# Changing a minibinder's interface with a DinB family protein

Target, a DinB family protein from Pseudomonadota: MRDLILENLKTRFAAYDDLALELDDTALDARIDVPKHKSLKEHLWCVVGARESYAKALKAGAWQGFACSMTALSTDDFKTALKSSAVGVVNTANAVQDWTEEHDRLLATLSEHEVMHEGQIIRHVYAVNGGLPPSWKWA

Starting design, a 78-residue minibinder: QDAIDMLMDIFEDDDLFDEYRDALGSEEDGRELRRLFEAIRAALRRARENPDLVQAANDALARFSIFLHARGLKGPFQ

Backbone model:
Amino acid sequence: MRDLILENLKTRFAAYDDLALELDDTALDARIDVPKHKSLKEHLWCVVGARESYAKALKAGAWQGFACSMTALSTDDFKTALKSSAVGVVNTANAVQDWTEEHDRLLATLSEHEVMHEGQIIRHVYAVNGGLPPSWKWA
Amino acid sequence: QDAIDMLMDIFEDDDLFDEYRDALGSEEDGRELRRLFEAIRAALRRARENPDLVQAANDALARFSIFLHARGLKGPFQ
Repeated sequence: MRDLILENLKTRFAAYDDLALELDDTALDARIDVPKHKSLKEHLWCVVGARESYAKALKAGAWQGFACSMTALSTDDFKTALKSSAVGVVNTANAVQDWTEEHDRLLATLSEHEVMHEGQIIRHVYAVNGGLPPSWKWA
Repeated sequence: QDAIDMLMDIFEDDDLFDEYRDALGSEEDGRELRRLFEAIRAALRRARENPDLVQAANDALARFSIFLHARGLKGPFQ
């Protein structure tokens, strides 16, 4: 199921790129006073890190733990990192020669992670009276 | 060091530790969880003072993530 899951992921990756184009540093830092709240900065750091970590896991054929390469967290840093992390997932997945059921699970889990953060980001953006790009139409 | 400051805020929260400890349910896993949290906190403090030590912080996060995965738990970033 490699190609099917990758096509779904590419739709997620494009949506995050669209979101990043409409952000500024104020929007990244905005917070609301609710339990276990994550700012957009925290959400997007997690998204980039997960893409990098699942790409590493695909190369190894097993989970290798979570890490994120980002240290600076400006809007420009996220625009670059979202694009490069997406390319990294696609290139790594296409380079795997012996695709297994575990690779399907890893790639599907990344897709779930993308959508989970999208759902929380939608609630956050509306809570701070923001708007979402057209590619986020189901919100 | 925006990422280091953000992670310090997350891992200095004792509620996060308590939630994972409760989910694990054994004293042995609870002790390993504490060692992992202490290692992350220490690595983050060092990386805040010296950016060349950021990789050690990432290594500590990866060990924590591997520990959770082996036990069917997701990390705070998964």

The site combined helical target residues, including E42, W45, C46 and H113, with a loop running from W63 to L73. The binder's first helix lay against target W45 and L73, its fourth helix followed the target loop, and its tail placed F77 against target W45, C46 and F66.

All structures and binding effects were computed rather than measured. Each step changed the template, meaning the best design so far.

## Step 1: M6K/N58F/F77S

M6K/N58F/F77S greatly reduced predicted binding. In the template, M6 on the first helix had rested on target E42, W45 and L73, N58 on the fourth had met target A67, and F77 had sat against two target aromatic rings. Losing two hydrophobic side chains was a plausible cause, but the variant could not be placed reliably, and no change was isolated.

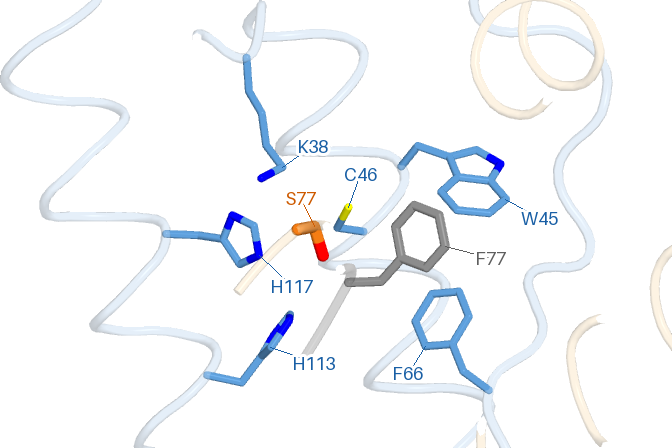
F77S near target W45, C46 and F66, with the variant laid onto the template's pose, the old side chain gray, the new one orange and target residues blue. Throughout, dashed lines are the polar contacts of just the one model drawn; the text goes by what most predictions agree on, which may be fewer bonds.

## Step 2: N58F/K74L

With N58F/K74L, the design was predicted to bind more weakly. N58 had packed against target A67, while K74 in the tail had no stable partner. Phenylalanine may have crowded the target loop, though the new pose was too uncertain to tell.

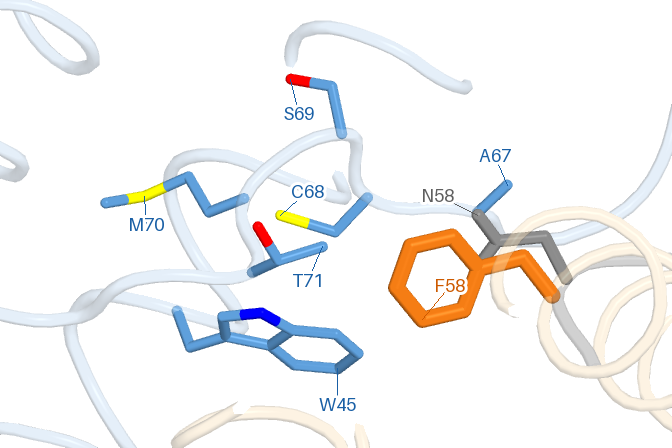
N58F beside target A67, C68 and T71.

## Step 3: E19N/V54I/I66E

Predicted binding was reduced by E19N/V54I/I66E. On the second helix, neutral N19 gave up E19's salt bridge to target K36. On the fourth, I54 still met target T71, but E66 touched only target Q64, where I66 had also covered G65. Binder A62 lost target G65 too. Either the missing charge pair or the poorer packing could have been responsible.

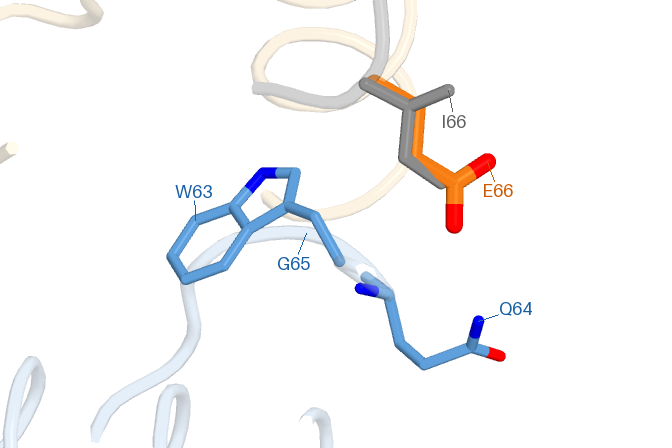
I66E beside target W63, Q64 and G65.

## Step 4: A3G/E19T/Q78H

A3G/E19T/Q78H reduced predicted binding. A3 had packed against target T71 and L73 and shared a backbone hydrogen bond with T71, while terminal Q78 had leaned on target W63. Glycine may have loosened the first helix, and threonine could not replace E19's salt bridge, but no dependable pose was available to check either idea.

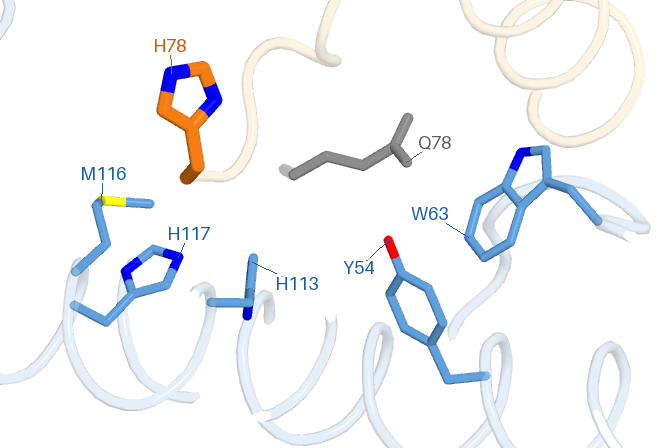
Q78H near target W63 and H113, with the variant laid onto the template's pose.

## Step 5: K74Y

K74Y left predicted binding essentially unchanged. The lysine had made no lasting contact and the tyrosine only grazed target T109, so little seemed gained or lost. The starting design remained the template.

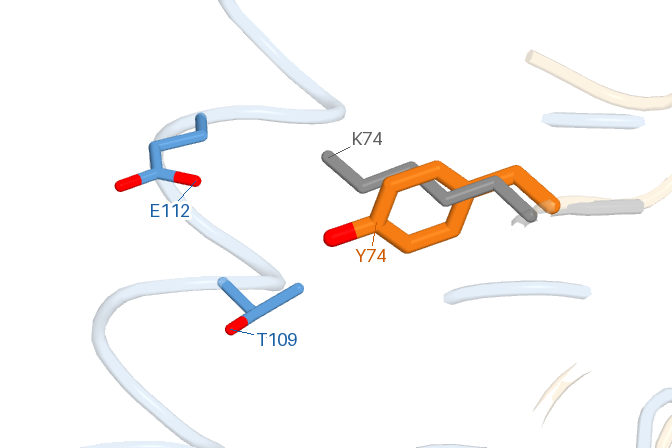
K74Y near target T109 and E112.

## Step 6: Q78D

Q78D improved predicted binding and was carried forward. The binder's last residue left target W63 and lay lightly against target H113, M116, H117 and Q120. A short acidic side chain may have suited the neighboring histidines, although such faint contacts did not fully explain the gain.

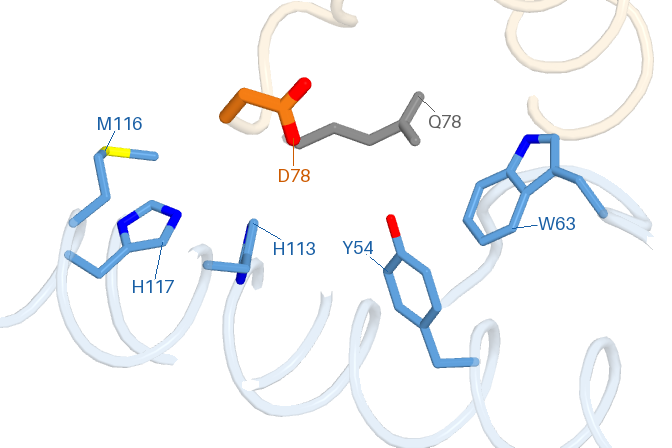
Q78D among target W63, H113, M116 and H117.

## Step 7: D2F/D15E

The D2F/D15E variant was predicted to bind more weakly. Near the N-terminus, F2 packed against target K41 and L73 but lacked D2's backbone hydrogen bond to target T71. E15, on the second helix, scarcely reached target K36, and binder P76 lost its backbone bond to target K38. The added ring apparently did not offset these losses.

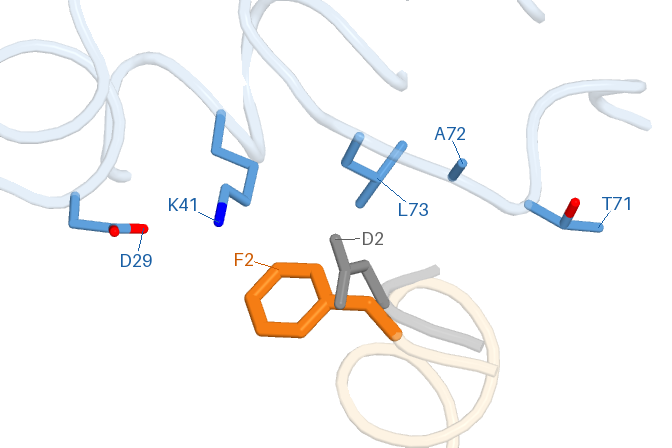
D2F near target K41, T71 and L73.

## Step 8: K74R

After K74R, predicted binding was about the same, and the template kept its lysine. Arginine preserved the positive charge and only brushed target T109, consistent with the neutral result for tyrosine.

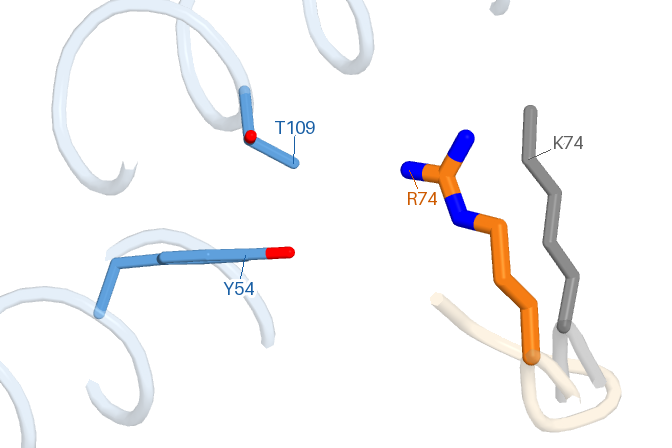
K74R near target Y54 and T109.

## Step 9: H69M

H69M reduced predicted binding. Both side chains reached target W63 from the fourth helix, but hydrogen bonds from binder S65, P76 and F77 to target W63, K38 and H113, respectively, disappeared, while D78 gained one to target H113. The histidine ring may have held this region in position better than flexible methionine.

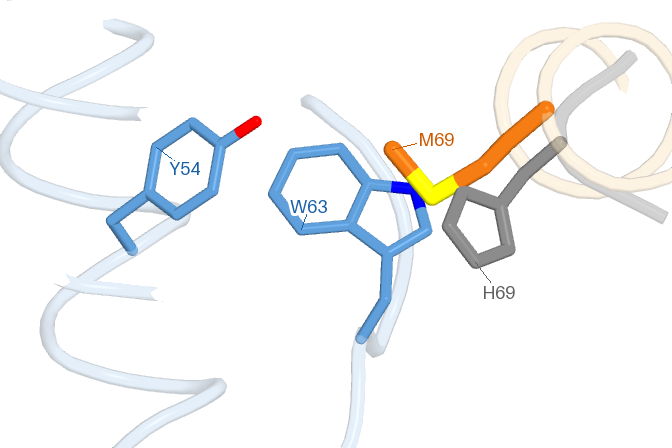
H69M beside target W63 and Y54.

## Step 10: D15N/A62D

Predicted binding was sharply reduced with D15N/A62D. D15 had no regular partner, whereas A62 on the fourth helix had pressed against target G65 and bonded backbone to backbone with target F66. So close an approach probably left little room for a charged aspartate, though the paired change and an unreliable pose left this unproven.

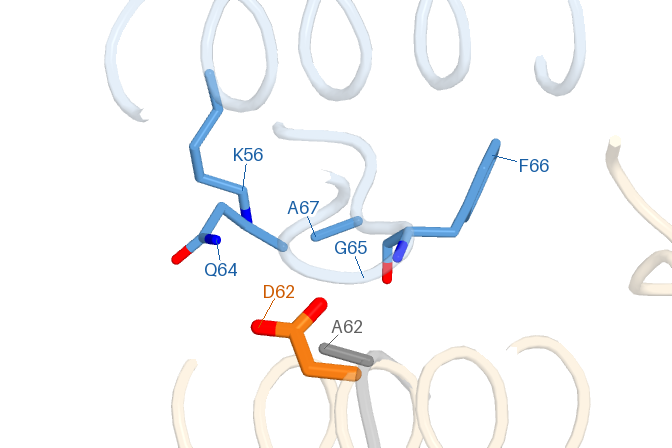
A62D beside target G65, F66 and A67.

## Step 11: D2T

With D2T, the design was predicted to bind more tightly, and it became the template. D2 had formed a backbone hydrogen bond with target T71 and rested on target L73, yet T2 only skimmed both. The contacts did not explain the improvement.

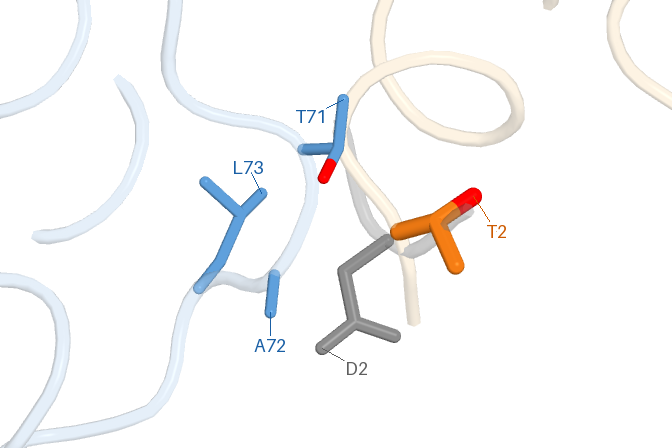
D2T near target T71, A72 and L73.

## Step 12: L7Y/D78E

L7Y/D78E greatly reduced predicted binding. On the first helix, Y7 met target W45 as leucine had, while the longer acid at 78 moved from target H113 to F66. Binder M6 gained packing with target K41 and L73, but A3 no longer packed against target T71, and A62 and F77 lost their backbone bonds to target F66 and H113. Either larger side chain could have shifted the binder.

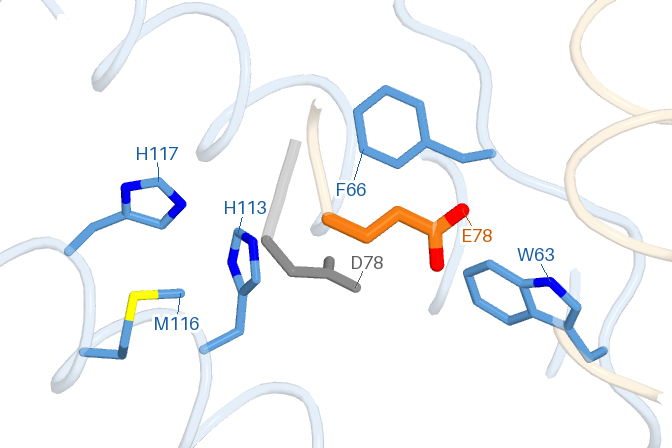
D78E among target W63, F66 and H113.

## Step 13: A3Y/F77E

The A3Y/F77E variant was predicted to bind far more weakly. Y3 kept alanine's packing partners but lost the backbone bond to target T71. E77 stayed against target C46 and F66 but lost W45, and binder N58 and A62 lost contacts with the target loop. A charge in this hydrophobic patch was probably costly, though tyrosine's bulk may also have contributed.

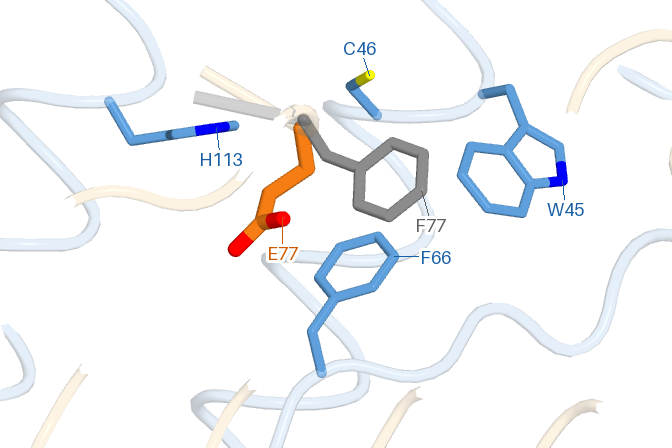
F77E beside target W45, C46, F66 and H113.

## Step 14: D18E/I66L/K74R

D18E/I66L/K74R improved predicted binding, and all three changes entered the template. L66 kept isoleucine's contacts with target Q64 and G65 and added W63. R74 lightly touched target Y54, T109, E112 and H113, while position 18 on the second helix stayed off the interface. Binder N58 gained a hydrogen bond to the backbone of target C68, and D78 gained a backbone bond to target Y54 and packing with W63.

Since K74R alone had been neutral, leucine's hydrophobic contact with the tryptophan was a plausible source of the gain, but it was never tested separately.

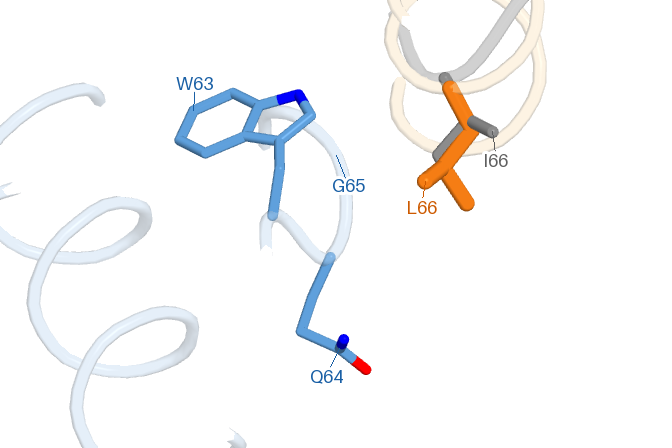
I66L beside target W63, Q64 and G65.

## Step 15: D5E/F64L

Predicted binding was improved by D5E/F64L, and both changes were kept. Neither position, on the first and fourth helices respectively, held a consistent target contact before or after, and binder A3 lost its packing with target W45. The contacts offered no explanation, leaving an effect on the binder's own fold as one possibility.

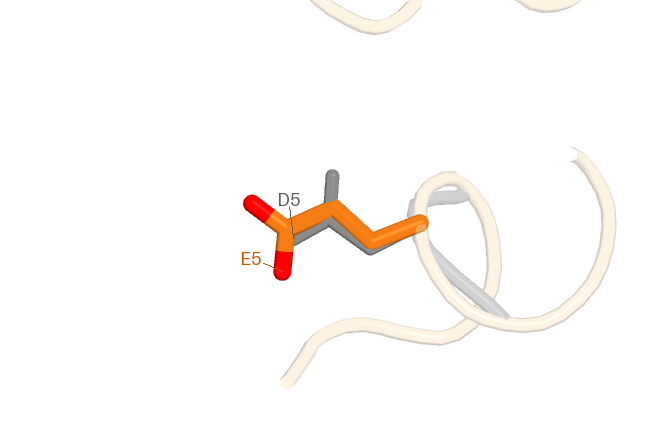
D5E, with no target residue close enough to be drawn.

## Step 16: T2N

T2N made no appreciable difference to predicted binding, so threonine stayed. N2 settled against target T71, which T2 had only grazed, and binder Q1 gained a backbone bond to target K41. Binder V54 lost target T71, perhaps cancelling those gains.

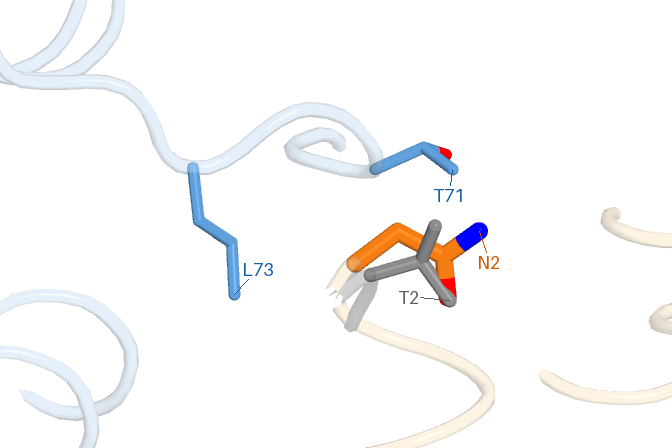
T2N near target T71 and L73.

## Step 17: H69V/D78F

With H69V/D78F, predicted binding was greatly reduced. V69 still touched target W63, but F78 exchanged aspartate's contacts with target Y54 and W63 for packing against F66, which binder F77 lost. The first helix gained contacts, while V54 lost target T71 and N58 lost its bond to target C68. The new ring may have competed with F77, and valine, a poor helix former, may have added to the cost.

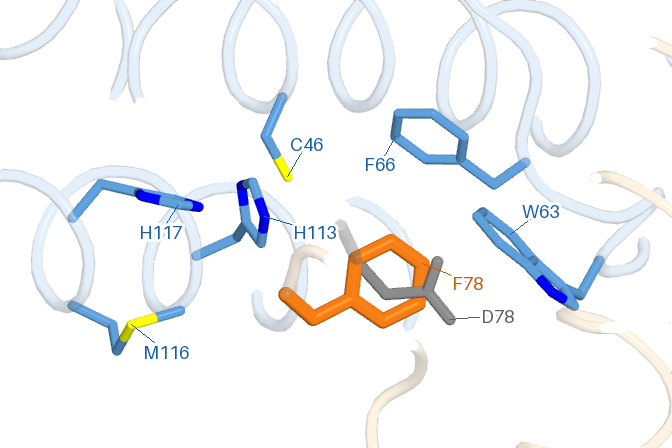
D78F near target W63, F66 and H113, with the old binder laid onto the new pose.

## The final design and the target's preferences

The best design came from step 15: QTAIEMLMDIFEDDDLFEEYRDALGSEEDGRELRRLFEAIRAALRRARENPDLVQAANDALARLSLFLHARGLRGPFD

It carried D2T/D5E/D18E/F64L/I66L/K74R/Q78D and was predicted to bind far more tightly than the start. In its confidently modelled interface, R74 formed a salt bridge with target E112 and a hydrogen bond to the backbone of target T109.

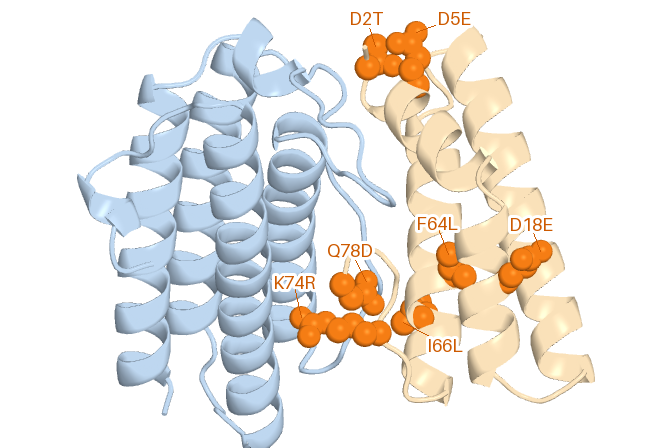
The final complex, with the target pale blue, the binder pale orange and side chains that differ from the start as orange spheres.

The predictions favored hydrophobic binder residues M6, L7 and F77 around target W45, and small alanines at 3 and 62, where the backbone bonded to target T71 and F66. Along the target loop, they favored polar N58 and S65 for hydrogen bonds, with L66 and H69 against target W63. Elsewhere they favored E19 opposite target K36, a short acid at 78, and a small neutral polar residue at 2, while position 74 tolerated lysine, arginine or tyrosine.

They disfavored methionine at 69 and, on the weaker evidence of combined changes, polar replacements for F77, bulk at 3, 7 or 58, acids at 62 or 66, and glutamate or phenylalanine at 78.